Designing a minibinder for a Spirochaetaceae coiled-coil protein

A tryptophan sits amid leucines and lysines on the helical binding surface of this target, a coiled coil domain-containing protein from Spirochaetaceae. A two-helix minibinder of 63 residues lies against it. All structures and changes in binding described here are computed, not measured.

Target: MATREEFIQKLKTKLDDWNANIDELEAQLHKVEEGSREKLQTQIQELKKKRDEARSDLHRVQSASAEAFEDMRDGLELAWDSVSEAFRSALHRFLD

Starting binder: MSSSSSSSDIDDAIIDIIDDFLEMIEAFESSGISSIVISFAILFAFDPLSDALRRLLRRRARS

Modelled complex:
Amino acid sequence: MATREEFIQKLKTKLDDWNANIDELEAQLHKVEEGSREKLQTQIQELKKKRDEARSDLHRVQSASAEAFEDMRDGLELAWDSVSEAFRSALHRFLD
Amino acid sequence: MSSSSSSSDIDDAIIDIIDDFLEMIEAFESSGISSIVISFAILFAFDPLSDALRRLLRRRARS
């Protein structure tokens, strides 16, 4: 059973992985075919935007009261089945 | 692994995977779930995307 602190630390680790992948994508941009480079640059900016939103939400969780944190966790648990099904459908394309 | 690994094919695969991930996020955002719950879900969803991107980027770097 993960504590609140363990859960938050796991989220921070995942955010760090996101940052590392964005950095690698940017480092590889010059190797991308010219026709695709602009599209990838746009996608990188969208990933950065979503990363910034997730970082902001993580900070809100870190400063939340115990009651607010429990509400957030309960909401995730209620939504997770729907998220998991959509995610598994997309994952088959990623992992193959 | 597949021998159809031209630079163009790898670039297309990277773009498609990122596009699918971003579409998944937009679907979450339109579902009526709170933004904080969405942020947590996509952070967990990023693990398999990260693995796939890392594999493709290593193949790209070899070329």
């Amino acid at each position: 059973m993960a504590t609140r602190e363990e859960f938050i630390q796991k989220l921070k680790t995942k955010l760090d992985d996101w940052n590392a992948n964005i950095d690698e994508l940017e480092a590889q941009l010059h190797k991308v075919e010219e026709g695709s480079r602009e599209k990838l640059q746009t996608q990188i900016q969208e990933l950065k935007k979503k990363r910034d939103e997730a970082r902001s939400d993580l900070h809100r969780v870190q400063s939340a009261s115990a009651e607010a944190f429990e509400d957030m966790r309960d909401g995730l648990e209620l939504a997770w089945d729907s998220v998991s099904e959509a995610f598994r459908s997309a994952l088959h394309r990623f992992l193959d | 692994m597949s021998s159809s690994s031209s630079s163009s094919d790898i670039d297309d695969a990277i773009i498609d995977i990122i596009d699918d991930f971003l579409e998944m996020i937009e679907a979450f955002e339109s579902s009526g779930i709170s933004s904080i719950v969405i942020s947590f879900a996509i952070l967990f969803a990023f693990d398999p995307l990260s693995d796939a991107l890392r594999r493709l980027l290593r193949r790209r770097a070899r070329s």

Mutations always belong to the binder. Each step is compared with the working design, the best so far.

S35Y+L43Y+S50N would impair recognition of the target. True? True, predicted recognition is impaired. The binder's L43 nestles among target L11, K14, L15, W18 and A54, whereas tyrosine reaches only K10 and L11. Leaving that largely greasy pocket probably outweighs the new contacts at position 35. The mutations are dropped.

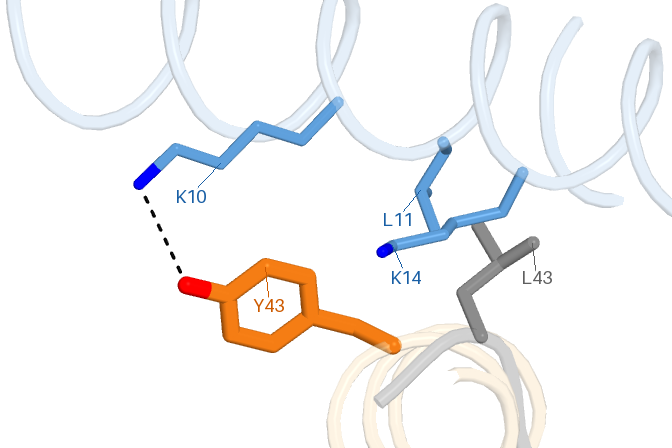
L43Y near target K10, L11 and K14, with the old binder laid onto the new pose, the old side chain gray, the new one orange and target residues blue. The close-ups each come from a single predicted structure, whose polar contacts are dashed; the description keeps to bonds found in a majority of the models.

Say we engineer D11W+F40N+R60Y into the binder. Gain, loss, or no real change? A predicted loss, so the starting design stays. The binder's F40 covers target F7, L11, V61 and L76, while the small, polar asparagine keeps only F7. Tryptophan at 11 also gives up a hydrogen bond to the backbone of target E33. Either could be costly.

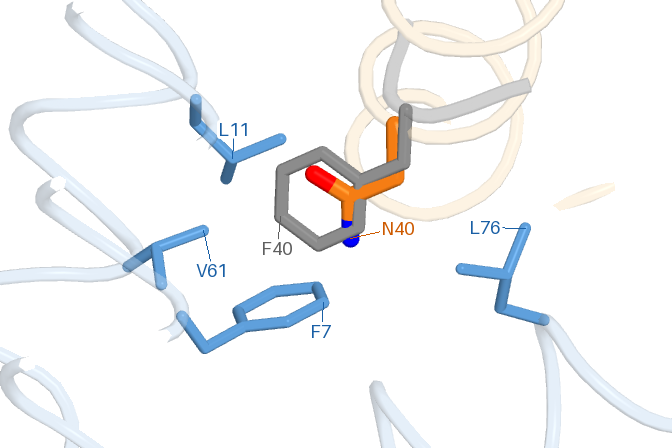
F40N with target F7, L11, V61 and L76.

Does P48D raise, lower, or preserve binding? It raises predicted binding and enters the working design. Proline rests against target F87 and L91, while aspartate only grazes L91, so these contacts do not explain the gain. Removing a proline from within the second helix may relieve strain.

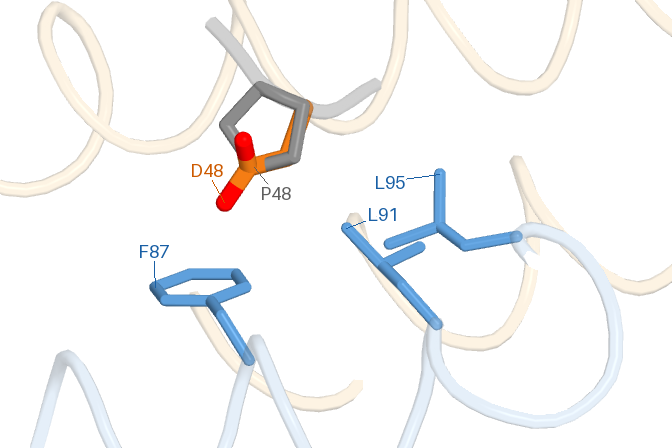
P48D with target F87, L91 and L95.

After D19T+F46L+D47P, does the binder attach better than before? No, it is modelled to attach less well, and the set is discarded. Threonine adds a hydrogen bond to target Q43, but leucine at 46 loses touch with target N21. Proline at 47 removes a salt bridge to target K14 and may also distort the helix.

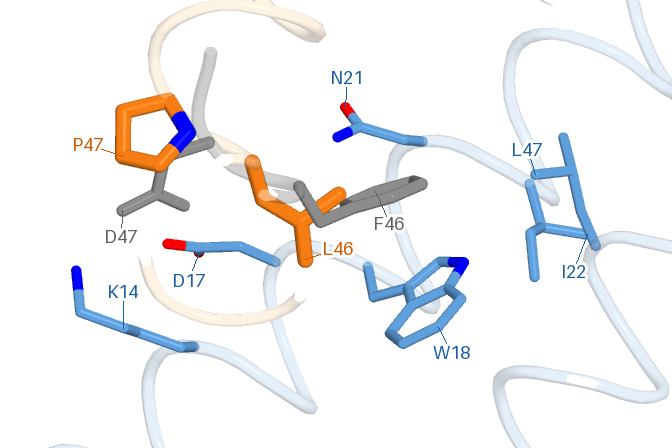
F46L+D47P with target K14, D17, W18 and N21.

I17A+L22F would weaken recognition. True? Not true; predicted recognition stays about steady, and the working design is unchanged. Alanine keeps target F94 but loses L91, while phenylalanine trades target Q43 for L47 and K50. A loss and a gain may be cancelling.

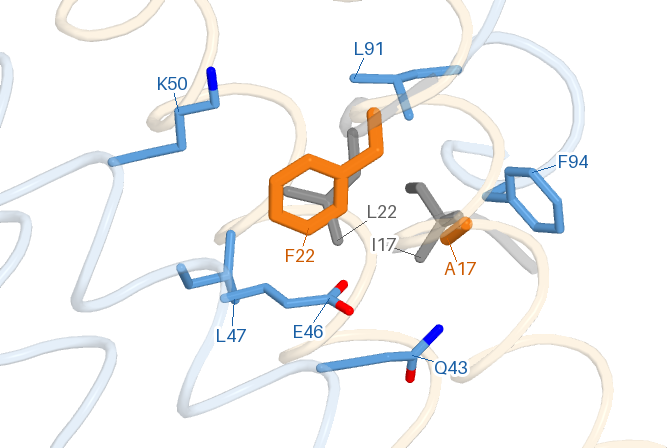
I17A+L22F with target Q43, E46, L47, K50, L91 and F94.

Suppose we introduce I36A+V37T+L43S. Gain, loss, or no real change? A computed loss, and none is kept. Alanine and threonine retain most of the old contacts, but serine at 43 hardly reaches target K14, L15 and W18. As tyrosine also fared poorly, this pocket appears to suit a medium-sized, nonpolar side chain.

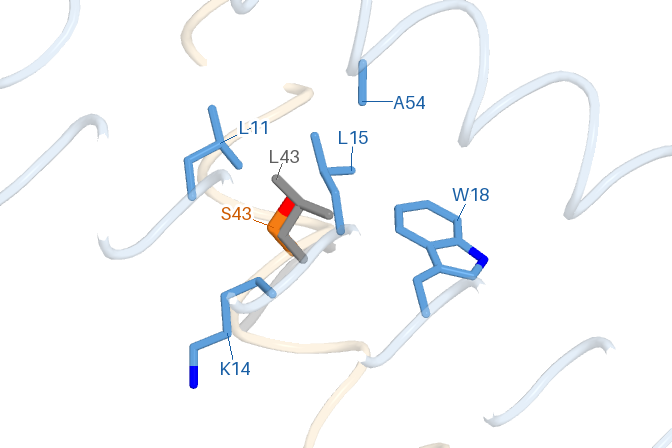
L43S with target L11, K14, L15, W18 and A54.

Will D11L+I14V+F44M raise, lower, or preserve binding? It lowers predicted binding and is set aside. Leucine cannot make aspartate's hydrogen bond to the target E33 backbone, and valine falls short of target L40. The binder's F44 spans target F7, K10, L11, K14 and W80, whereas methionine holds only K10 and W80. Any of these could contribute.

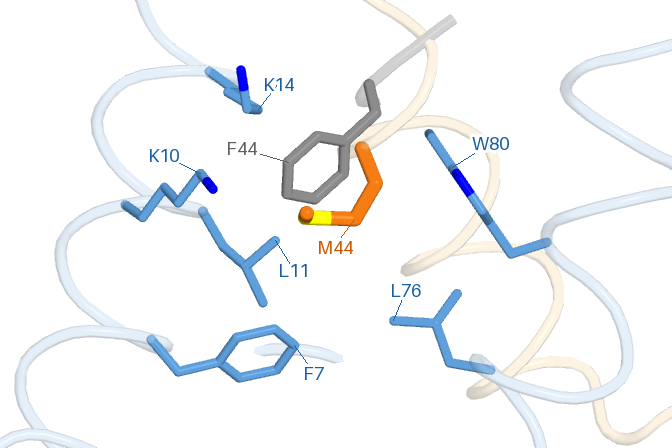
F44M with target F7, K10, L11, K14 and W80.

Does the binder attach better with D20E+L22P+F44Y? No, it is predicted to attach far less well, and the set is dropped. The model gives no reliable bound arrangement, so the new contacts are unknown. Proline in the middle of the first helix is a plausible cause, since it lacks the backbone hydrogen that helices rely on.

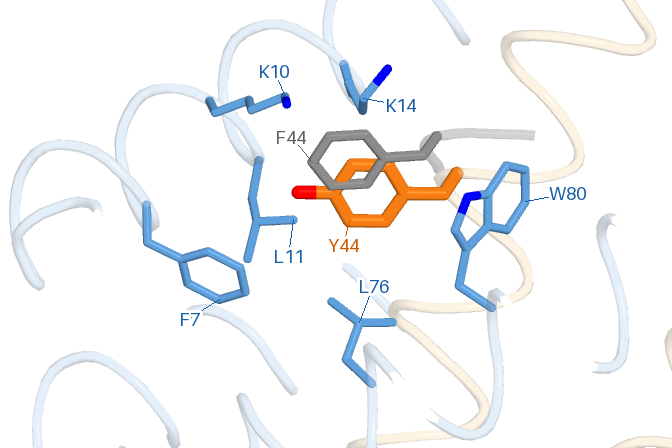
F44Y with target F7, K10, L11, K14 and W80.

A13I+M24W would impair recognition. True? True, modelled recognition suffers, and the pair is left out. Isoleucine touches target F94 just as alanine does. The binder's flexible M24 lies against target A86 and F87, but tryptophan meets V83 instead, perhaps because its rigid rings cannot fit the same space.

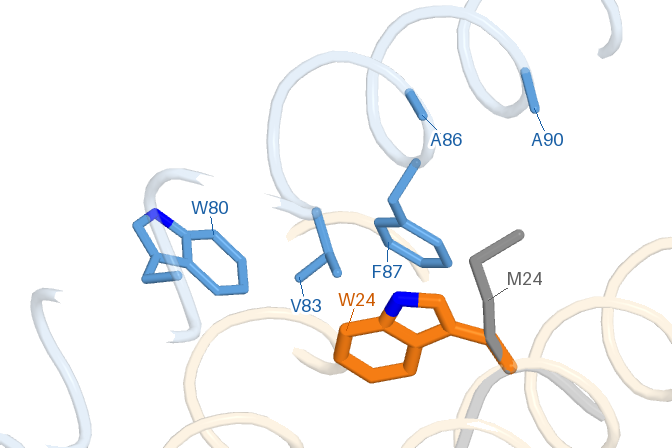
M24W with target V83, A86 and F87.

Say we put in V37F alone. Gain, loss, or no real change? A predicted loss, so valine stays. Both side chains touch target G75 and L76, and the contacts offer no clear explanation. Glycine lets a neighboring helix approach closely, which may leave little room for a ring.

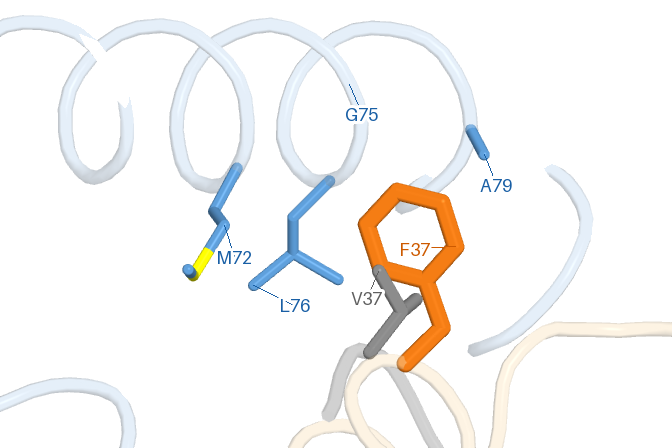
V37F with target M72, G75, L76 and A79.

Does D20F+I36P raise, lower, or preserve binding? It raises computed binding, and both mutations are carried forward. Position 20 exchanges a salt bridge with target R93 for contact with F87, A90 and F94, and burying that nonpolar patch plausibly helps. Proline at 36 trades target D57, R60 and M72 for V61. It sits near the start of the second helix, where proline is usually tolerated. Neither mutation is tested alone.

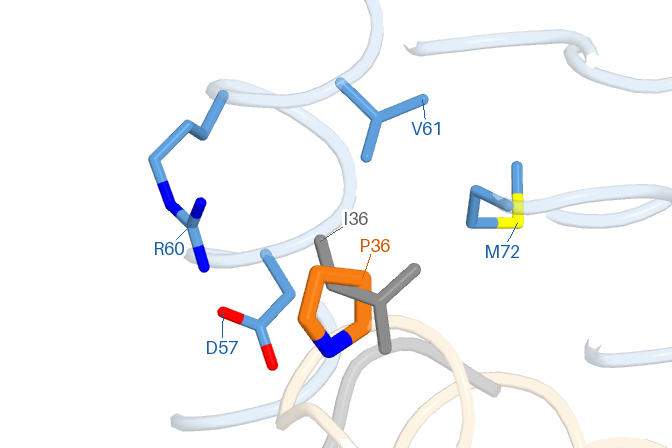
I36P with target D57, R60, V61 and M72.

After F44L+L56A, is attachment any better? No, it is predicted to be far worse, and both are rejected. Leucine at 44 gains target L11 and L76 but loses K14, while alanine at 56 lets go of target L95. The lost ring, the lost contact near the binder's end, or both may be responsible.

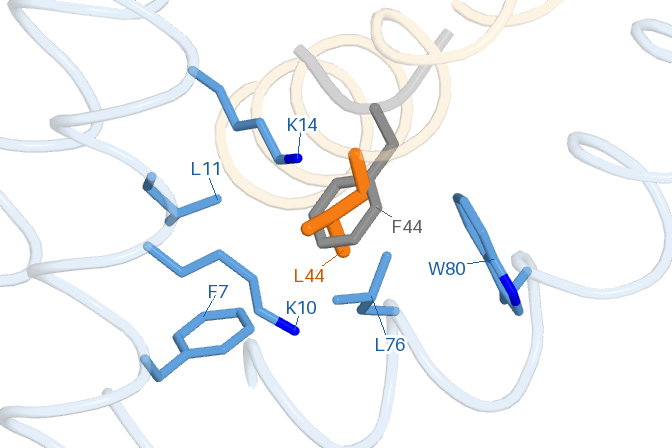
F44L with target K10, L11, K14, L76 and W80.

D11R would impair recognition. True? True, predicted recognition is greatly impaired, so aspartate stays. Although the binder's D11 sits near the negative charge of target E33, it hydrogen bonds to that residue's backbone. Arginine bonds to target Q28 instead and brings its positive charge close to K31. Tryptophan and leucine also lost the backbone bond, which suggests that it matters.

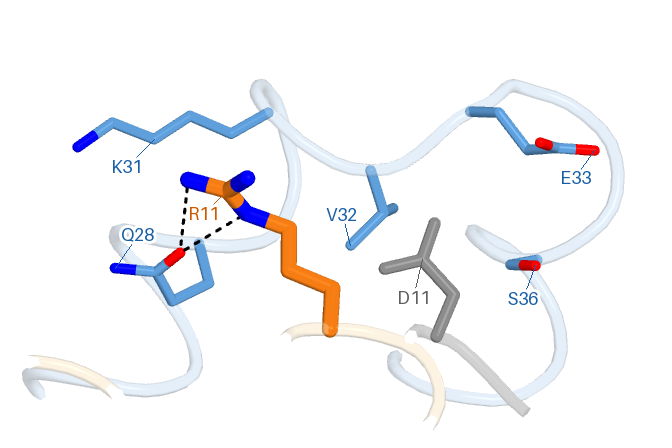
D11R with target Q28, K31, V32 and E33.

Suppose we make I15V+I33Y+L57F. Gain, loss, or no real change? A modelled gain, and all three join the working design. Valine loses target S36 but keeps K39 and a backbone hydrogen bond to Q43. Tyrosine gives the binder's loop a contact with target A79, and phenylalanine extends position 57 from target Q28 to L25 and V32. The added aromatic coverage may explain the result.

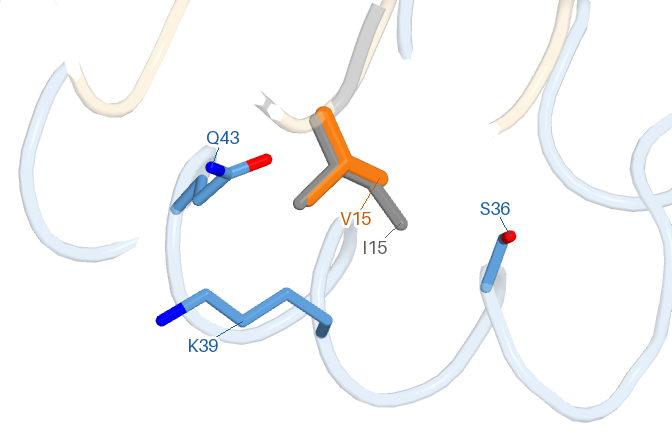
I15V with target S36, K39 and Q43.

Will D19S+Y33K+F46Y raise, lower, or preserve binding? It lowers predicted binding and is not kept. Serine forfeits a salt bridge with target K39, while lysine still touches target A79. Tyrosine at 46 adds a hydrogen bond to target N21 but loses L47, and the binder's F21 slips off target W18. The new bond apparently does not make up for these losses.

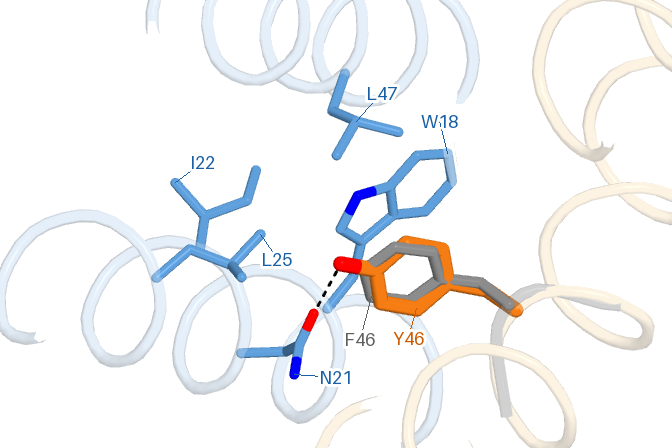
F46Y with target W18, N21 and L47.

With M1S+S2P+L22F, does the binder attach better? Yes, it is expected to attach better, and the mutations are kept. The first two positions scarcely meet the target, while phenylalanine broadens position 22 from target E46 to Q43 and L47 as well. The ring is the likeliest contributor, although it brought no net gain alongside I17A and is never tested alone.

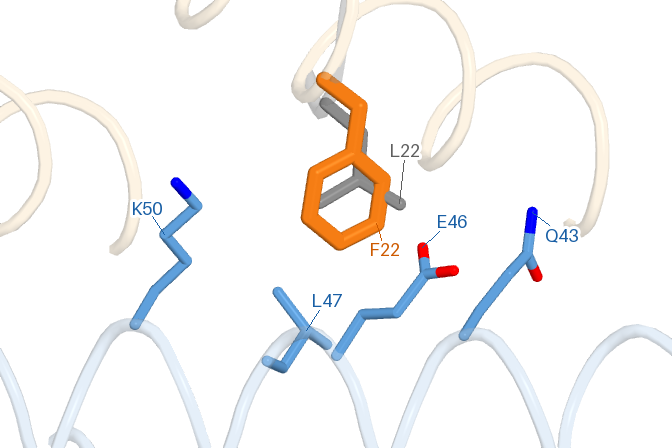
L22F with target Q43, E46, L47 and K50.

The best design overall is predicted to bind far better than the start. It carries M1S+S2P+I15V+D20F+L22F+I33Y+I36P+P48D+L57F.

Final binder: SPSSSSSSDIDDAIVDIIDFFFEMIEAFESSGYSSPVISFAILFAFDDLSDALRRLFRRRARS

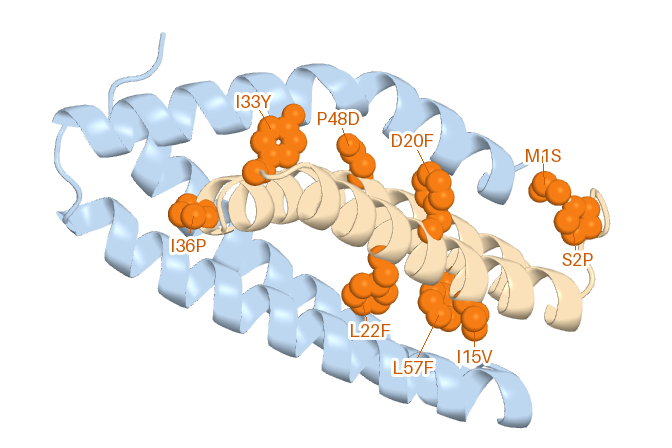
The final complex, with the target pale blue, the binder pale orange and side chains that differ from the start as orange spheres.

The predictions favor a nonpolar core, with binder L43 in the pocket by target L15 and W18, flanked by phenylalanines at binder positions 40, 44 and 46. They favor compact valine at 37 and methionine over tryptophan at 24. Aromatic rings at binder positions 20, 22, 33 and 57 appear to extend the interface usefully, though each arrived with other mutations.

Among polar positions, the predictions favor binder aspartates at 11 for the target E33 backbone, at 19 for K39 and at 47 for K14. Aspartate at 48 also forms a salt bridge with target R88 in the final model. The changes to avoid are shrinking the core side chains or making them polar, trimming binder L56, placing a positive charge at 11, and putting proline in the middle of a helix.